The target is an mRNA interferase from Clostridia.

Target sequence: MIRLSRSKTVIKRGDLFSLRLGTGHEDGLDYYRPVLVIQNDIGNRYCNSVIVVPLSYKLRGKHLFFGVLINSTPETGLVQDAVALLSQIRTVEKSYFSNDNYIGKVDRPTMEKVDECLALSVGLSTLQKLQNRNELYRESS

Starting minibinder: MPEFVRRIEAAETAAEVRELMAIFRRMAAAKDYRALREFGRAAAKRAKEIENNPDLVPEGEEALDELEDAFHELEGVMVENKREIRAELDED

All structures and binding effects described here were computed, and none was measured.

## Variant 1: H72Y

The binder's H72, in helix 4, lay against target Y31, R33 and Y57 and hydrogen-bonded to the backbone of Y32. Variant H72Y behaved as an improved binder in the predictions and became the running best. Tyrosine kept the packing partners, added target P34 and moved its hydrogen bond to the Y57 backbone. The larger ring probably filled this patch better. Binder D65, E68 and D69 also gained salt bridges to target K58 or R60.

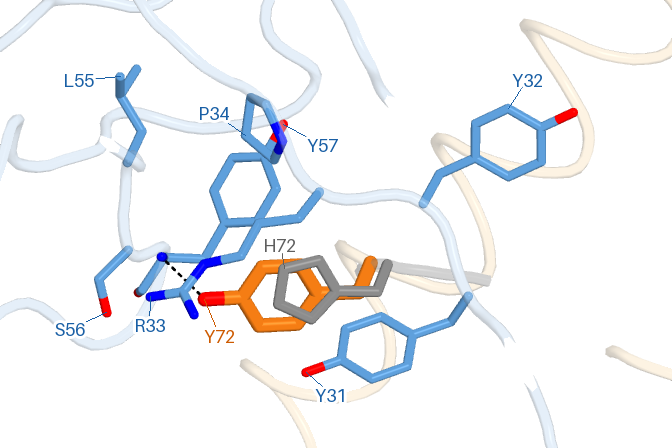
H72Y beside target Y31, R33, P34 and Y57, with the old side chain in gray, the new one in orange and target residues in blue. Dashes in these pictures mark polar contacts in a single prediction; the text goes by what most predictions agree on, which may be fewer bonds.

## Variant 2: K48N

In helix 3, binder K48 formed a salt bridge with target D81. Calculations indicated that K48N strongly disfavored complex formation. No reliable binding pose emerged, perhaps because asparagine lacks both the reach and the charge of lysine.

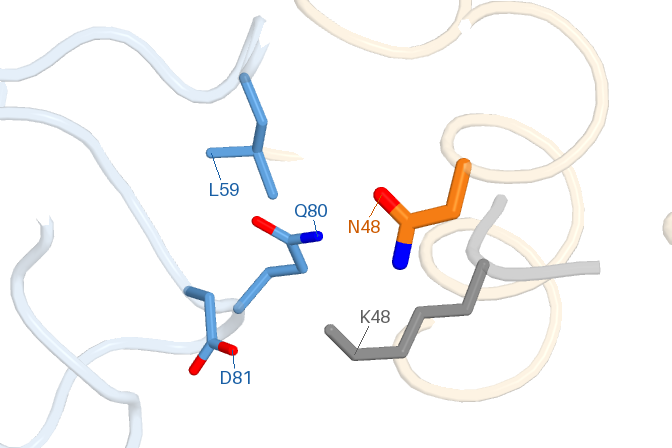
K48N near target L59, Q80 and D81.

## Variant 3: E75I

Binder E75, in helix 4, hydrogen-bonded to target S18 and Y57 while also touching P34 and V79. With E75I, the binder was predicted to hold the target far more loosely, and it could not be placed with confidence. Isoleucine cannot accept side-chain hydrogen bonds, so it likely left two target hydroxyls without their partner.

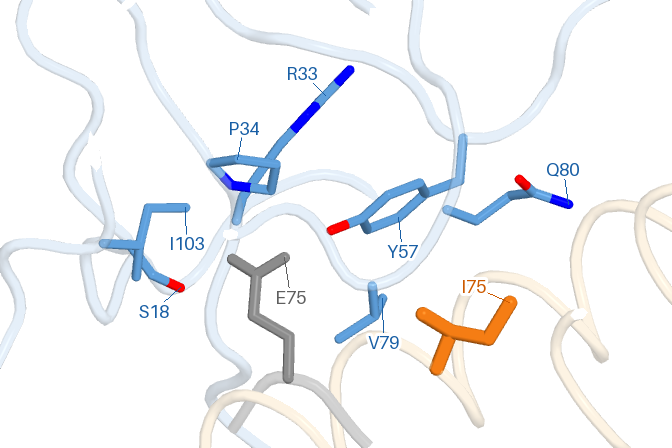
E75I overlaid on the running best's pose, with target S18, P34, Y57 and V79.

## Variant 4: F71W

The ring of binder F71, also in helix 4, rested against target Y57, V79 and Q80. F71W was expected to weaken the complex greatly, and the binder's position became uncertain. Tryptophan is still aromatic, but its bulkier ring may have suited this space poorly.

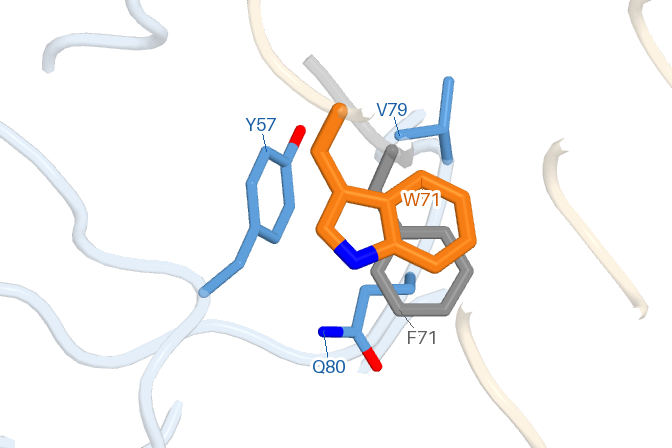
F71W among target Y57, V79 and Q80.

## Variant 5: E68R

Binder E68, in helix 4, leaned on target Y57 and K58, hydrogen-bonded to the L59 backbone and formed a salt bridge with R60. Variant E68R was modelled as a badly compromised binder, without a dependable pose. Placing a positive charge beside target K58 and R60 presumably turned attraction into repulsion.

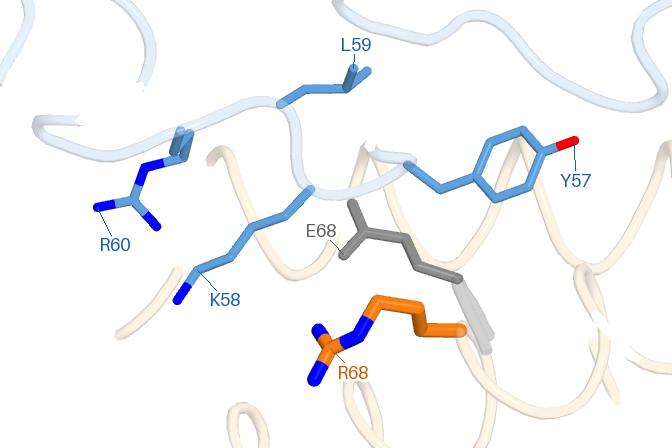
E68R beside target Y57, K58, L59 and R60.

## Variant 6: Y72E

The binder's new Y72 covered target Y31, R33, P34 and Y57 and hydrogen-bonded to the Y57 backbone. Calculations indicated that Y72E heavily disfavored the complex, leaving no convincing arrangement of the chains. Even with target R33 nearby, an acid seemed a poor substitute for the flat ring that histidine and tyrosine both offered.

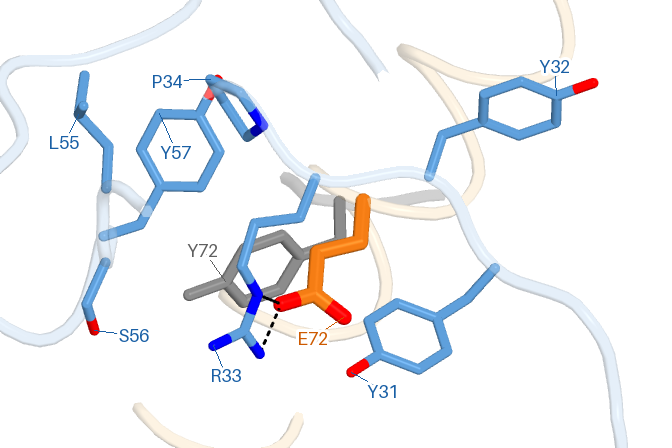
Y72E near target Y31, R33, P34 and Y57.

## Variant 7: E75R

Binder E75 still held its hydrogen bonds to target S18 and Y57. With E75R, predicted binding was much looser, and no trustworthy pose was found. Arginine is polar, but it is longer, positive and a hydrogen-bond donor, so it probably could not stand in for a carboxylate.

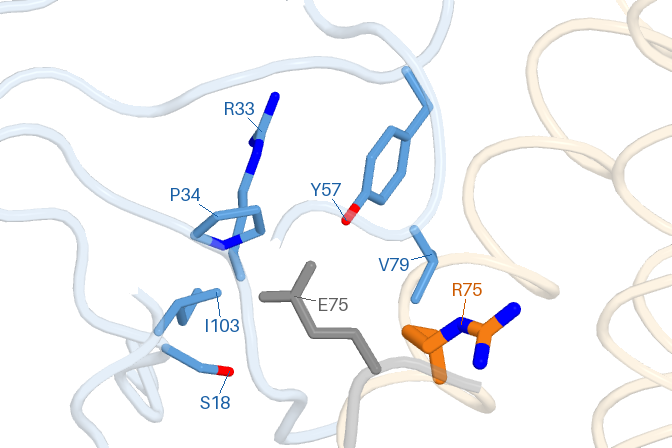
E75R with target S18, R33, P34 and Y57.

## Variant 8: E68D

E68D shortened the binder acid that contacted the target loop from Y57 to R60. The mutation was expected to strengthen the complex, and it joined H72Y in the running best. Aspartate gave up the L59 backbone hydrogen bond but kept the Y57 and K58 packing and the R60 salt bridge. Target R60 also gained binder E51 as a salt-bridge partner and lost D65. A shorter side chain with the same charge may have let this cluster settle more comfortably.

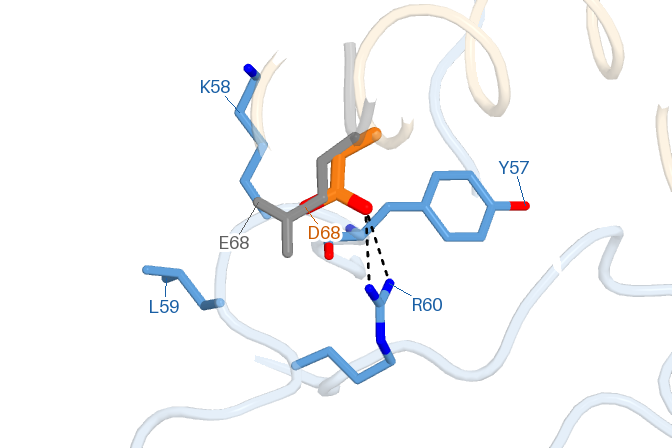
E68D beside target Y57, K58, L59 and R60.

## Variant 9: A44S and M78L

Binder A44, in helix 3, touched target Q80 and hydrogen-bonded to it through the backbone, while M78 in helix 4 had no lasting target contact. The variant carrying A44S and M78L behaved as a better binder in the model, and both mutations were carried forward. Serine kept the backbone bond and added a side-chain bond to Q80, while leucine only grazed target V79. The added bond is a plausible explanation, but neither mutation was tested alone.

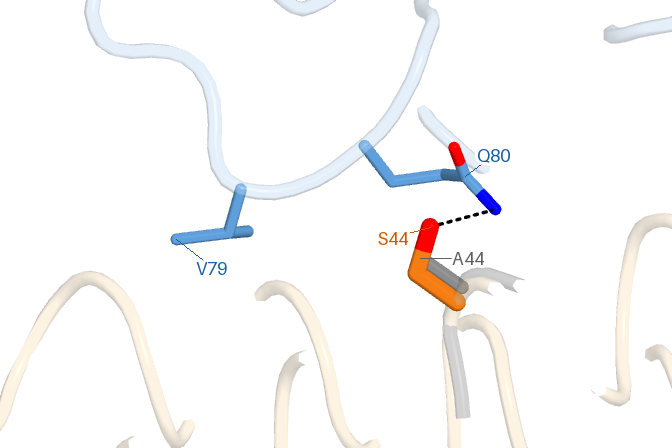
A44S next to target V79 and Q80.

## Variant 10: E75Q

E75Q put an amide in place of the binder carboxylate that linked target S18 and Y57. Calculations indicated that it disfavored complex formation. Glutamine kept the Y57 hydrogen bond but left S18 and P34, bonding instead to the backbone of target G77 and V79. Binder E51 and D68 also lost their salt bridges to target R60, although E61 gained one. A neutral amide apparently could not anchor the helix in the same way.

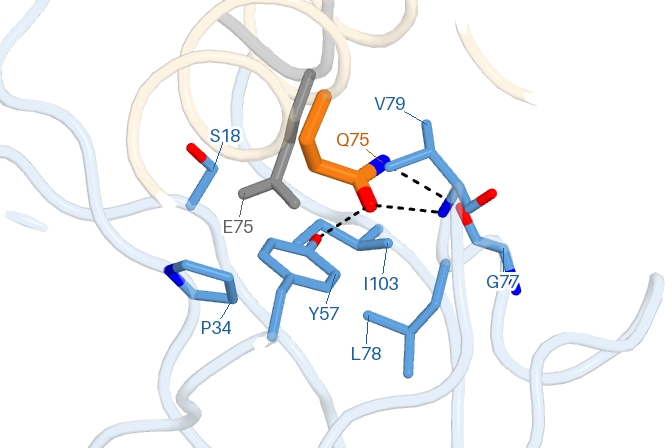
E75Q with target S18, Y57, G77 and V79.

## Variant 11: E75Q and E91D

Here E75Q, at the binder's link to target S18 and Y57, was paired with E91D, in a binder loop with no persistent target contact. The pair was predicted to bind more loosely than the running best. Q75 shifted as before, and D91 stayed clear of the target. Since E75Q alone had a similar effect, it was the likely cause.

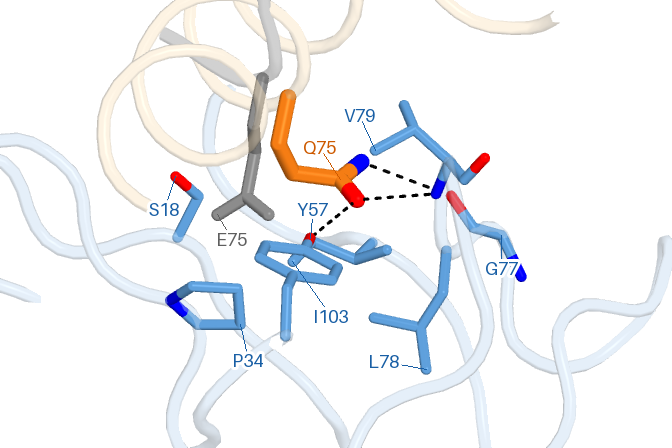
E75Q in the double variant, with target S18, Y57, G77 and V79.

## Variant 12: V79K

The binder's own V79, in helix 4, sat against target Y32 and N101. V79K was expected to weaken the complex substantially. Lysine left Y32, reached toward target S18 and I103, and hydrogen-bonded to the backbone of D100, N101 and Y102. Those bonds may not have repaid the cost of confining a charged, flexible side chain and losing valine's compact packing.

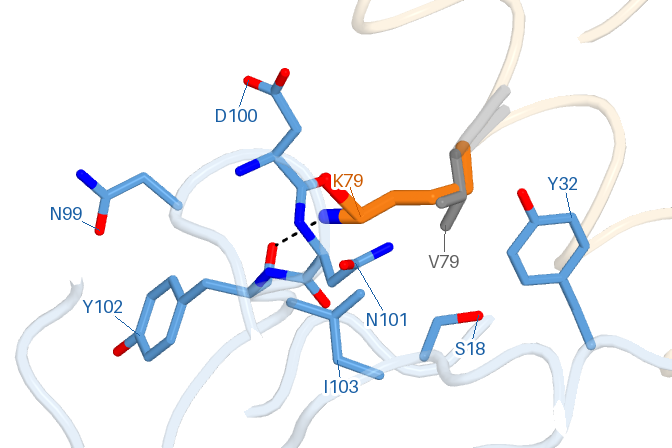
V79K near target S18, Y32 and the stretch from N99 to I103.

## Variant 13: D69E and F71W

In helix 4, binder D69 formed a salt bridge with target K58, and F71 lay against target Y57, V79 and Q80. The variant with D69E and F71W behaved as a severely compromised binder in the predictions. Both new residues kept their partners, but binder S44 lost its backbone bond to Q80, D65 its salt bridge to K58 and D68 its packing on Y57. F71W had already fared badly alone, so its bulk may have disturbed these neighbors. The effect of D69E remained unclear.

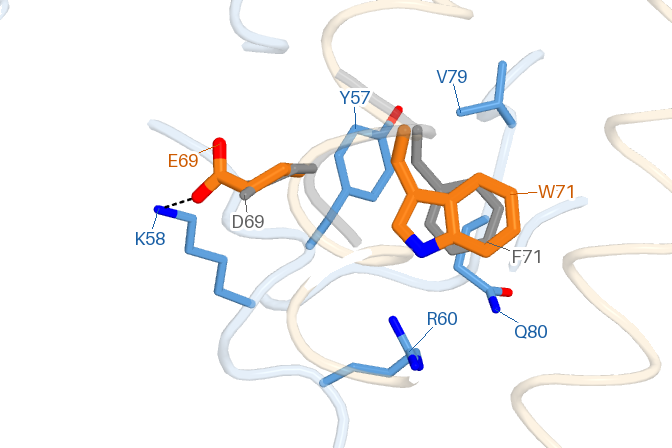
D69E and F71W with target Y57, K58, V79 and Q80.

## Variant 14: E12R

Binder E12 sat in a loop and made no regular contact with the target. Calculations indicated that E12R was roughly neutral toward complex formation, and it was not kept. Arginine also stayed out of contact, which probably explains why the charge reversal mattered so little.

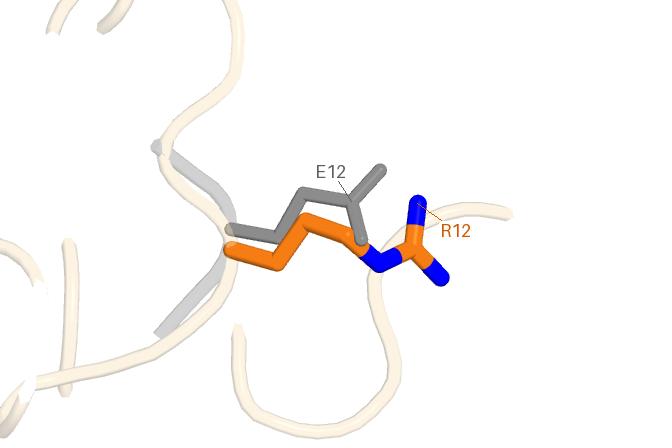
E12R, with no target residue close enough to be drawn.

## Variant 15: K48L and E51F

By this stage binder K48 only brushed target Q80 and D81, while E51, also in helix 3, formed a salt bridge with target R60. With K48L and E51F, the binder was predicted to bind far more loosely and had no well-defined pose. Hydrophobic side chains likely suited these charged surroundings poorly, though the loss could not be assigned to either mutation.

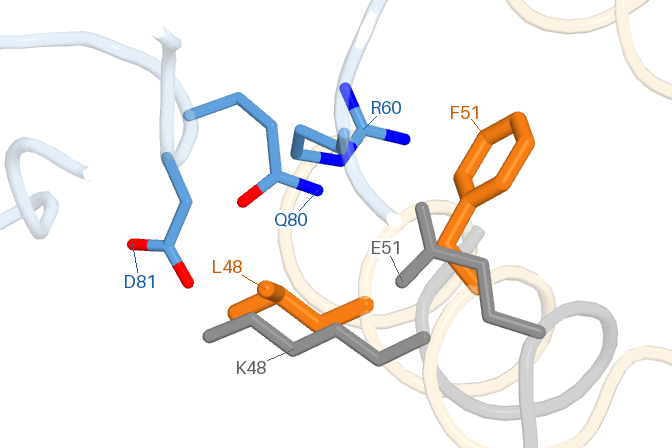
K48L and E51F overlaid on the running best's pose, with target R60, Q80 and D81.

## Variant 16: D65N

Binder D65, in helix 4, held target K58 through a salt bridge and a backbone hydrogen bond. D65N was expected to leave the complex about as stable as before, so the running best stood. Asparagine kept the backbone bond and replaced the salt bridge with a hydrogen bond, while binder E80 lost its salt bridge to target R20. The charge at 65 seemed dispensable, perhaps because binder D69 also paired with K58.

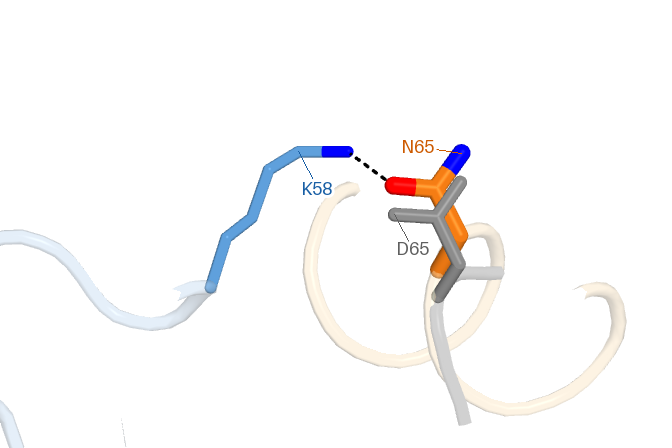
D65N beside target K58.

## Variant 17: E51K

E51K reversed the charge of a binder residue that packed and paired with target R60. The variant was modelled as a much poorer binder. Lysine touched target L59 instead, and the salt bridge from binder D69 to target K58 disappeared, as did some packing by binder Y72 and E75. Repulsion from R60 may have unsettled the wider interface.

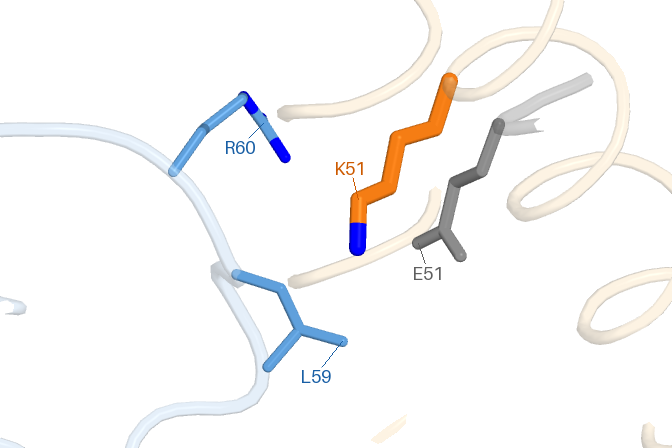
E51K near target L59 and R60.

## Variant 18: L74N

Binder L74, in helix 4, made a hydrophobic contact with target V79. Calculations indicated that L74N strongly disfavored complex formation, with no credible placement of the binder. Asparagine is close to leucine in size, but its polar amide was probably a poor match for valine.

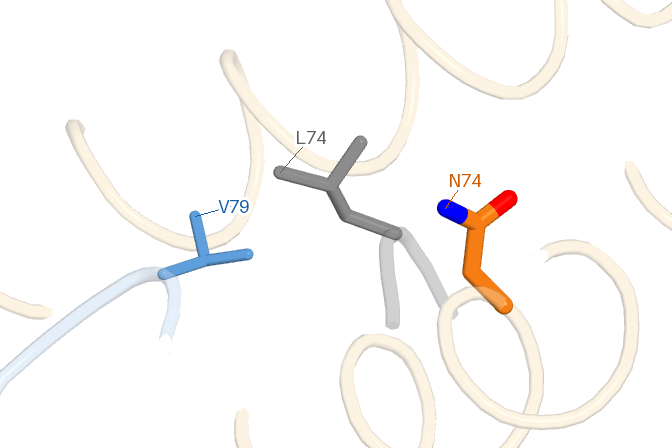
L74N beside target V79.

## What this target wants from a binder

The best design came from variant 9 and carried A44S, E68D, H72Y and M78L. It had a confidently modelled interface and was predicted to bind far better than the starting design.

Final sequence: MPEFVRRIEAAETAAEVRELMAIFRRMAAAKDYRALREFGRAASKRAKEIENNPDLVPEGEEALDELDDAFYELEGVLVENKREIRAELDED

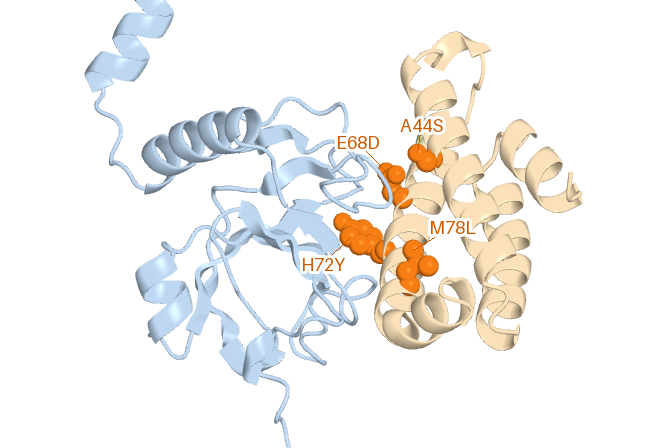
The final complex, with the target in pale blue, the binder in pale orange and the side chains that differ from the start as orange spheres.

The predictions favor a helix 4 that surrounds target Y57, with phenylalanine at binder position 71, tyrosine at 72 and glutamate at 75, which also bonds to target S18. Modestly sized hydrophobic residues suit the flanks: binder L74 against target V79, and binder V79 against target Y32 and N101.

Facing target K58 and R60, the predictions favor acids, particularly binder E51 and the short D68, although position 65 tolerates an amide. Lysine is preferred at 48, near target D81. Serine at 44, bonding to target Q80, was favored together with leucine at 78. Binder E80, K82 and R83 complete the interface at target R20 and the loop from N99 to Y102, but were never varied.

The changes predicted to hurt, and so to avoid, are positive charge at binder positions 51, 68 or 79, tryptophan at 71, an acid at 72, asparagine at 48 or 74, and hydrophobic residues at 48 and 51 together. Every replacement tried for E75 was also disfavored, even the closely related glutamine.